Interviewer: The target is the DUF2384 domain-containing protein from Marinobacter sp. NP-4(2019), with this sequence: MEGKRVSMKFSGIWRPSNMGNETLSDRISMAGELGLEESELTGAYDAAHLTNEDLEALRSVLAKNMGGDRENMAHWLRTENSQLGAAPLDLVKTHEGFESVVACLERILNR

The starting minibinder is: RRRIRRRFRRLFRRLKRLAEERGVPFPAFFDIRQEDVEDILSDADLRELASIIDRMPDASPEDFRELYLSFLDIFLAVLAQ

Folding the sequences together gives this model.
């Protein structure tokens, strides 16, 4: 039960009880808000176990840095970052890497 | 530092003019963070930004976008150090 998605029952008004896997539609929507393809976030969801709440927090802090321009946001996420030592999209494949990406953006905001 | 701020402000005005000439929306985040960047950027950063902007007038639309993204990368790297 705990090691896999155990609730396959959905209604239009209650949340799935699985381990936070988002629907494909939810993942596509979240990727679009970041200017990304859904496939670019597979590691964030499946390896780091991030939720759309986590990714919305990332989107919010990233948008504060870039005025919400999705192409600029996607560029930053895809590009090797000398301050982080990797591309942010590679780092969000682990929870610790995700925290480092958010911390970097918060450092930029607070500079 | 006053010299660096003055030169950076000139580059900023030039970037704005180049964007307007291309019909590209002006990037509001440059206005928001301009003073923060001008307070900390180095002479080397300034020269690199100037080199990027110097290449913009004759750039194709695709090359202009790449130069703009290079400017953004440096701008954010300055703030992240």
């Amino acid at each position: 039960m705990e090691g896999k998605r155990v609730s396959m029952k959905f209604s239009g008004i209650w949340r799935p009880s699985n381990m936070g896997n988002e629907t494909l539609s939810d993942r596509i929507s979240m990727a679009g808000e970041l200017g990304l393809e859904e496939s670019e976030l597979t590691g964030a969801y499946d390896a780091a176990h991030l939720t759309n709440e986590d990714l919305e927090a990332l989107r919010s802090v990233l948008a504060k840095n870039m005025g919400g321009d999705r192409e600029n946001m996607a560029h930053w996420l895809r590009t090797e970052n000398s301050q982080l030592g990797a591309a942010p999209l590679d780092l969000v494949k682990t929870h610790e890497g995700f925290e480092s990406v958010v911390a970097c953006l918060e450092r930029i905001l607070n500079r | 530092r006053r010299r660096i701020r003055r030169r950076f402000r000139r580059l900023f005005r030039r970037l704005k003019r180049l964007a307007e000439e291309r019909g590209v929306p002006f990037p509001a985040f440059f206005d928001i963070r301009q003073e923060d960047v001008e307070d900390i950027l180095s002479d080397a950063d300034l020269r690199e930004l100037a080199s990027i902007i110097d290449r913009m007038p004759d750039a194709s639309p695709e090359d202009f976008r790449e130069l703009y993204l290079s400017f953004l990368d440096i701008f954010l790297a300055v703030l992240a150090q």

Designer: Every structure and every effect on binding here is a model's prediction, with no laboratory measurement behind it.

Interviewer: What does Q81N do to the binder?

Designer: It is predicted to diminish binding. Q81 ends the binder's chain, and its backbone hydrogen-bonds to target R111. Asparagine keeps the amide on a shorter arm, but the mutant cannot be placed reliably on the target. Since the original bond uses the backbone, the contacts don't explain this. Q81 stays.

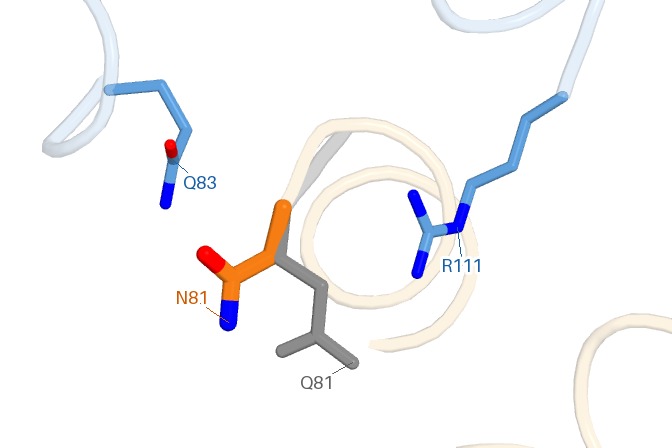
Q81N is shown beside target Q83 and R111, with the old side chain gray, the new one orange and target residues blue. The close-ups each come from a single predicted structure, whose polar contacts are dashed; the text follows the consensus of the predictions, so the two can differ.

Interviewer: How about A28P, R33Q and D36N together, in the binder's second helix?

Designer: Predicted affinity falls. Binder R33 donates a hydrogen bond to the backbone of target I108, while D36 only grazes target R111 and A28 has no lasting contact. The mutant's position is uncertain. Shortening the arginine or putting proline in a helix could each be responsible, and all three mutations are dropped.

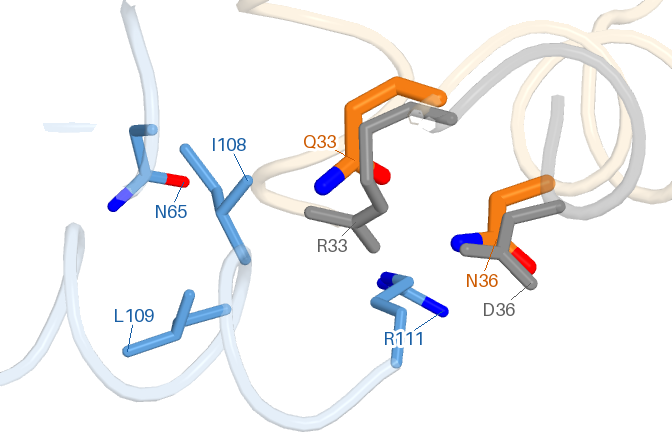
R33Q and D36N appear with target N65, I108, L109 and R111.

Interviewer: And L69D, L72I and L79F, in the fourth helix?

Designer: This mutant is predicted to bind more weakly. The three binder leucines rest against target H75, N72 and I108, respectively, and no dependable arrangement emerges once they change. Aspartate brings charge to a nonpolar contact and the other two alter shape, but their effects can't be separated. The starting sequence remains the working design.

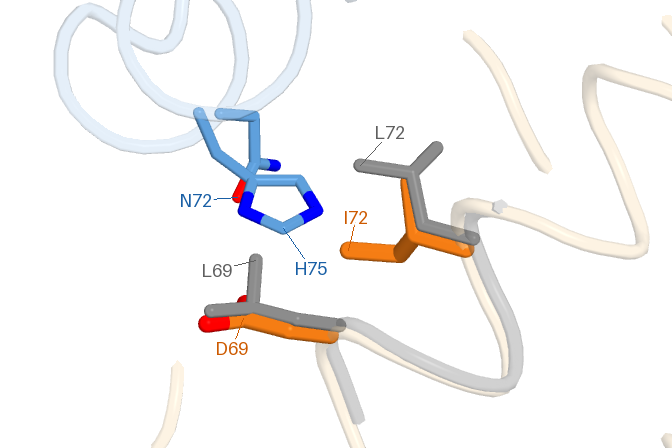
L69D and L72I are shown near target N72 and H75, with the mutant laid onto the earlier design's pose.

Interviewer: What happens with L69Y alone?

Designer: It is expected to enhance affinity. Leucine at binder position 69 touches only target H75, whereas tyrosine lies against both H75 and N72. Its broad, flat ring probably covers the histidine and the neighboring amide better. This becomes the working design.

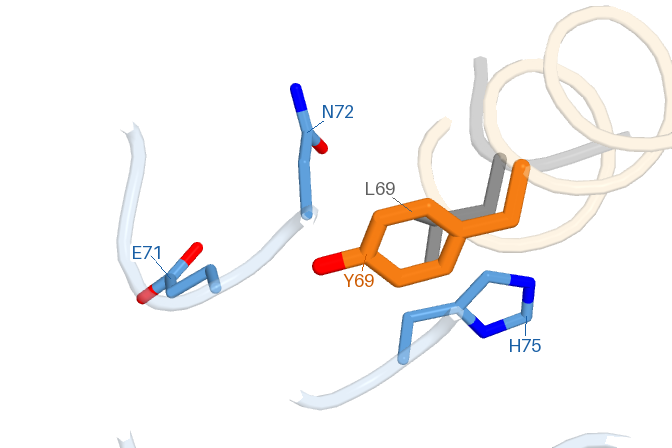
L69Y is drawn with target E71, N72 and H75.

Interviewer: What about F29L, in the second helix?

Designer: The mutation is predicted to be harmful. Binder F29 spans target N65 and I108, and leucine keeps only N65. Elsewhere in the binder, Y68 gains a hydrogen bond to target N72 while Y69 loses touch with that residue. The interface seems to shift, though no single contact is clearly the cause. F29 is retained.

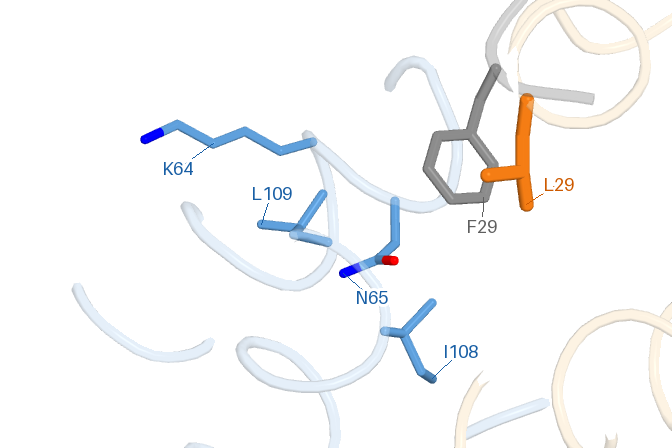
F29L is seen with target K64, N65, I108 and L109.

Interviewer: How do E20A, L72R and A77N fare?

Designer: Together they are predicted to boost binding. Binder L72 simply leans on target M66 and N72. Arginine keeps M66, reaches target W76, and hydrogen-bonds to target H75 and to both the side chain and backbone of N72. Its long stem and polar tip seem suited to this mixed surface.

Binder A77 hardly reaches target Q83, but asparagine settles against it and hydrogen-bonds to target S82. Position 20, in the first helix, has no stable contact either way. Meanwhile, binder D73 lets go of target H75, and binder L76 leaves target M66. All three mutations enter the working design, with their individual contributions unknown.

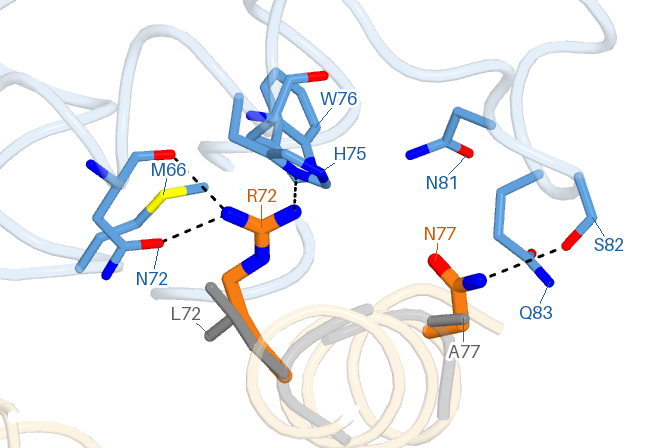
L72R and A77N are shown among target M66, N72, H75, W76, N81, S82 and Q83.

Interviewer: What if the binder then takes Y69Q?

Designer: Predicted affinity falls sharply. The tyrosine covers target N72 and H75, and with glutamine the model finds no convincing way to dock the binder. A flexible polar side chain presumably cannot replace the surface that a ring, or to a lesser degree leucine, provides. Y69 stays.

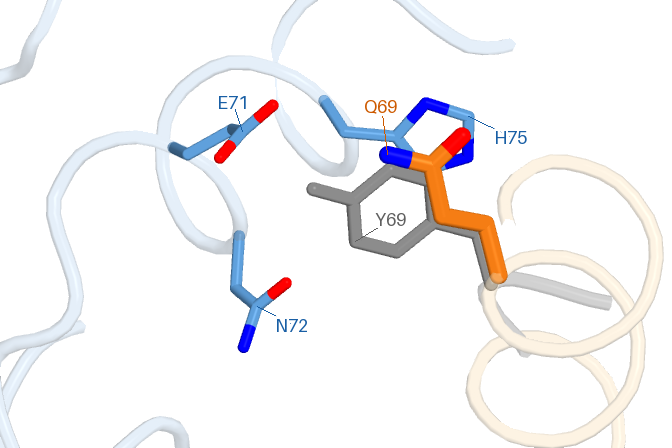
Y69Q appears beside target E71, N72 and H75.

Interviewer: What comes of I32E, R33K and R65K?

Designer: The mutant is predicted to bind more tightly. In the working design, binder R33 hydrogen-bonds to the backbones of target I108 and R111. Lysine bonds to those of L109 and R111 instead, and also nestles against L109. A positive charge suits the exposed carbonyls where a target helix ends.

In the fourth helix, binder K65 preserves the arginine's salt bridge to target E71. Position 32 makes no persistent contact before or after. K33 is a plausible source of the gain, but it isn't isolated. All three are carried forward.

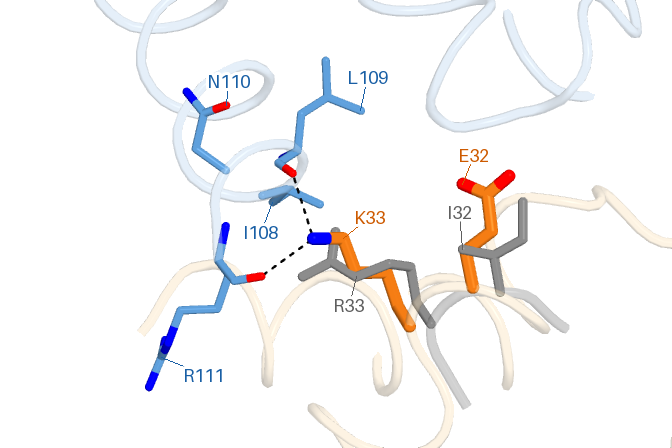
R33K and I32E are drawn with target I108, L109, N110 and R111.

Interviewer: And P25H with Y69S and A80Y?

Designer: They are expected to reduce affinity greatly. Binder P25, in a loop, just brushes target D69. Binder Y69 covers target N72 and H75, while A80 fits against target Q83 and I108 and bonds through its backbone to R107. The mutant has no trustworthy placement. Losing the ring at 69 or crowding position 80 could explain that, and the working design is unchanged.

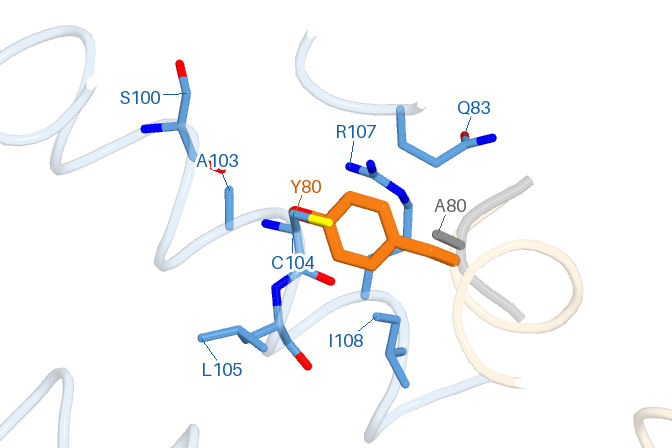
A80Y is shown near target Q83, C104, R107 and I108, with the mutant superimposed on the earlier design's pose.

Interviewer: What about P25N, K65Y and A80G?

Designer: This set is predicted to be very harmful, and it leaves the binding geometry unresolved. Tyrosine cannot reproduce binder K65's salt bridge to target E71. Glycine removes the methyl group facing target Q83 and I108 and tends to loosen helices, and replacing P25 may relax the binder's loop. The cause stays open, and none is kept.

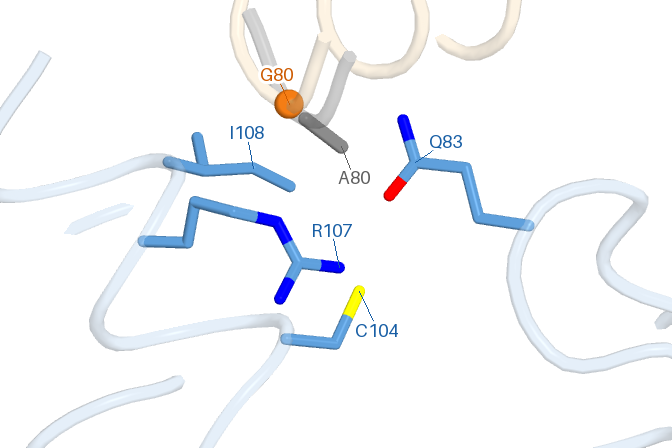
A80G is seen with target Q83, C104, R107 and I108.

Interviewer: How does the binder respond to K33V, L76F and A80P?

Designer: It is predicted to bind far more weakly, with no credible docked structure. Valine lacks the amine that binder K33 offers to the backbones of target L109 and R111. Phenylalanine adds bulk where binder L76 meets target I108, and proline may distort the helix where A80 bonds to target R107. Any of these might matter, so the working design stands.

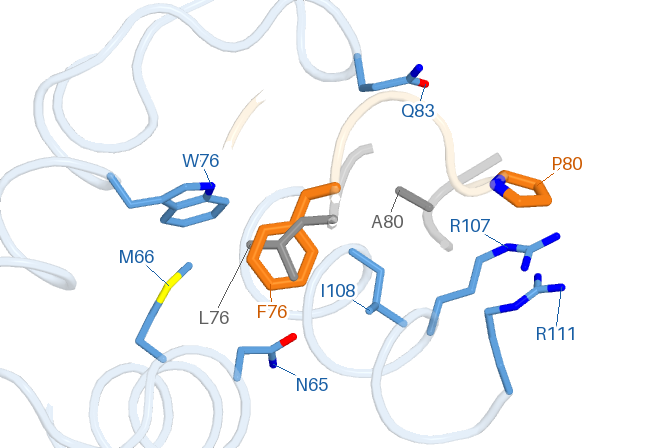
L76F and A80P appear among target N65, M66, W76, Q83, R107, I108 and R111.

Interviewer: What do E66D, L79I and A80S do?

Designer: They are predicted to diminish binding markedly. Binder E66 hydrogen-bonds to target H75, and the shorter aspartate loses that contact. Isoleucine at 79 preserves the leucine's contacts with target I108 and R111. Serine at 80 keeps target R107 and I108 but loses Q83, and binder I40 parts from target R111. The lost histidine bond may contribute, though it isn't examined alone. The set is discarded.

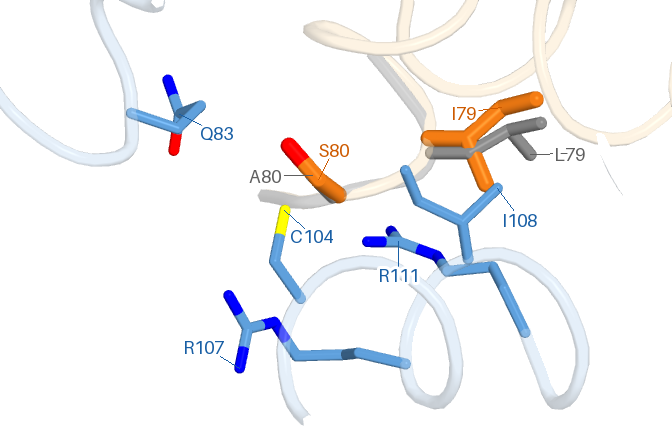
A80S and L79I are drawn with target Q83, C104, R107, I108 and R111.

Interviewer: And K33R, D36N and N77R?

Designer: Predicted affinity falls steeply. Arginine at binder position 33 retains the backbone bonds to target L109 and R111 but loses the lysine's snug fit against L109. Arginine at 77 still touches target Q83, without the asparagine's hydrogen bond to S82. Position 36 only skims target R111 in either form, and binder I40 again loses R111. This suggests that side-chain shape matters along with polarity. K33, D36 and N77 remain.

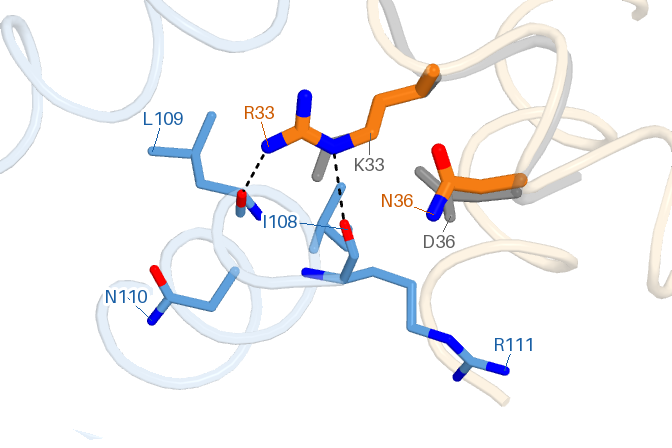
K33R and D36N are shown beside target I108, L109, N110 and R111.

Interviewer: What does F29I do?

Designer: It is predicted to be helpful. Binder F29 now touches target N65, I108 and L109, and isoleucine keeps only N65. Elsewhere, binder L76 regains target M66 and binder N77 adds a hydrogen bond to target N81, while binder I40 and A80 lose target R111 and Q83, respectively.

Leucine at 29 also keeps only N65, yet is predicted to be harmful in an earlier background, so that position's own contacts don't explain the difference. Isoleucine may let the fourth helix settle differently. It joins the working design.

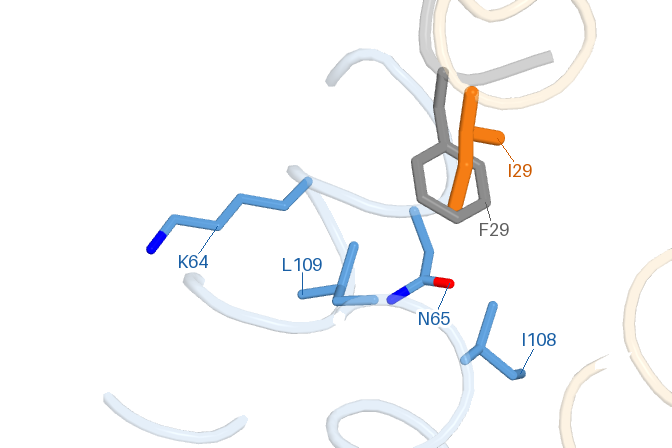
F29I is seen with target K64, N65, I108 and L109.

Interviewer: How about D43E, in the third helix?

Designer: It is predicted to be harmless, leaving affinity about the same. Neither acid at binder position 43 engages the target consistently, so a slightly longer side chain with the same charge probably has little to alter. The working design keeps D43.

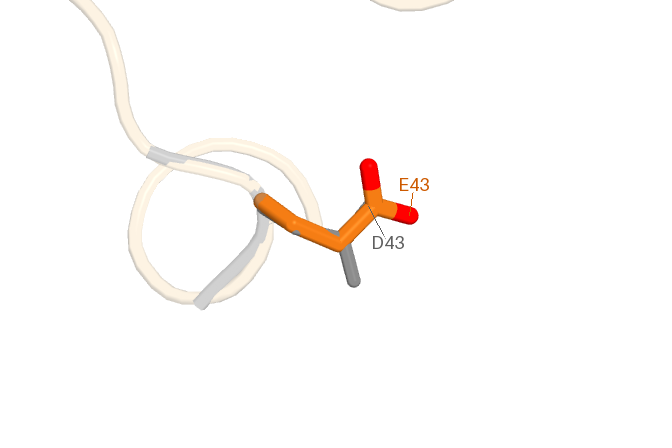
D43E is shown with no target residue near enough to be drawn.

Interviewer: And E66Q, R72W and A80F?

Designer: These are expected to reduce affinity substantially, and the model cannot settle on a bound position. Glutamine removes the charge from binder E66, which bonds to target H75. Tryptophan is unlikely to reproduce binder R72's hydrogen bonds to target N72 and H75, and phenylalanine may crowd target R107 and I108. No single mutation can be blamed, and none is adopted.

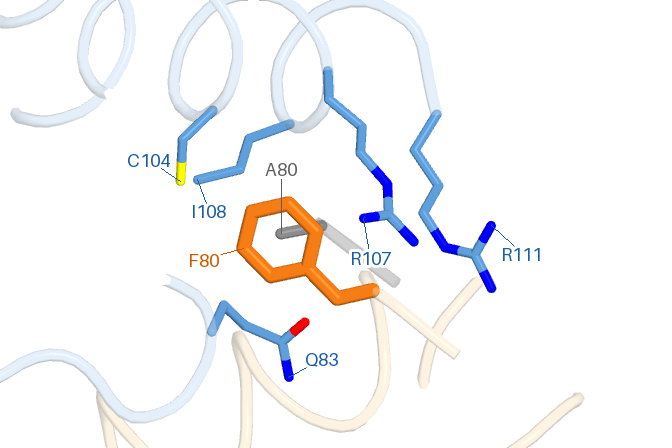
A80F appears with target Q83, C104, R107, I108 and R111.

Interviewer: Which design comes out best overall?

Designer: The one carrying E20A, F29I, I32E, R33K, R65K, L69Y, L72R and A77N. It is predicted to bind far more tightly than the start, with a confidently modelled interface. Its sequence is: RRRIRRRFRRLFRRLKRLAAERGVPFPAIFDEKQEDVEDILSDADLRELASIIDRMPDASPEDFKELYYSFRDIFLNVLAQ

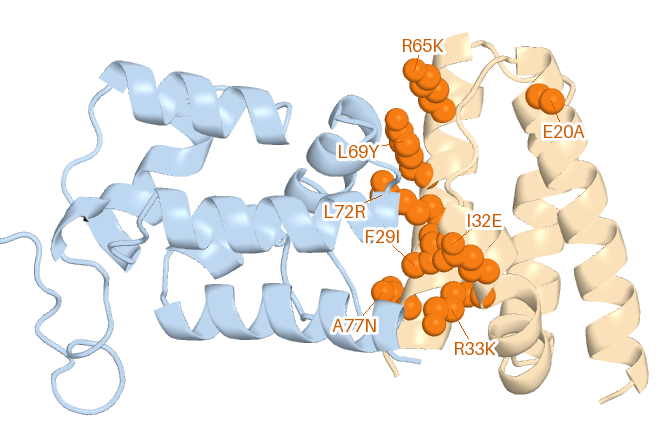
The final complex has the target in pale blue and the binder in pale orange, with side chains that differ from the start as orange spheres.

Interviewer: What does this target want from a binder?

Designer: The predictions favor an interface carried mainly by the binder's fourth helix. That means a positive residue at 65 for target E71, glutamate at 66 for target H75, and tyrosine at 69 across target N72 and H75. Arginine at 72 joins hydrogen bonding with nonpolar contact to target M66 and W76, and asparagine at 77 suits target N81 and S82.

Binder L76, L79 and A80 supply nonpolar surfaces around target I108, while backbone bonds from binder positions 79 to 81 hold target R107 and R111. In the second helix, the predictions favor isoleucine at 29 beside target N65 and lysine at 33 for the backbones of target L109 and R111.

They argue against glutamine at binder position 69 and asparagine at 81. Replacing A80 also looks risky, since every mutant that does so has much lower predicted affinity, although each carries other mutations too. Several of these preferences likewise rest on grouped mutations, so the evidence is most direct for Y69, I29 and Q81.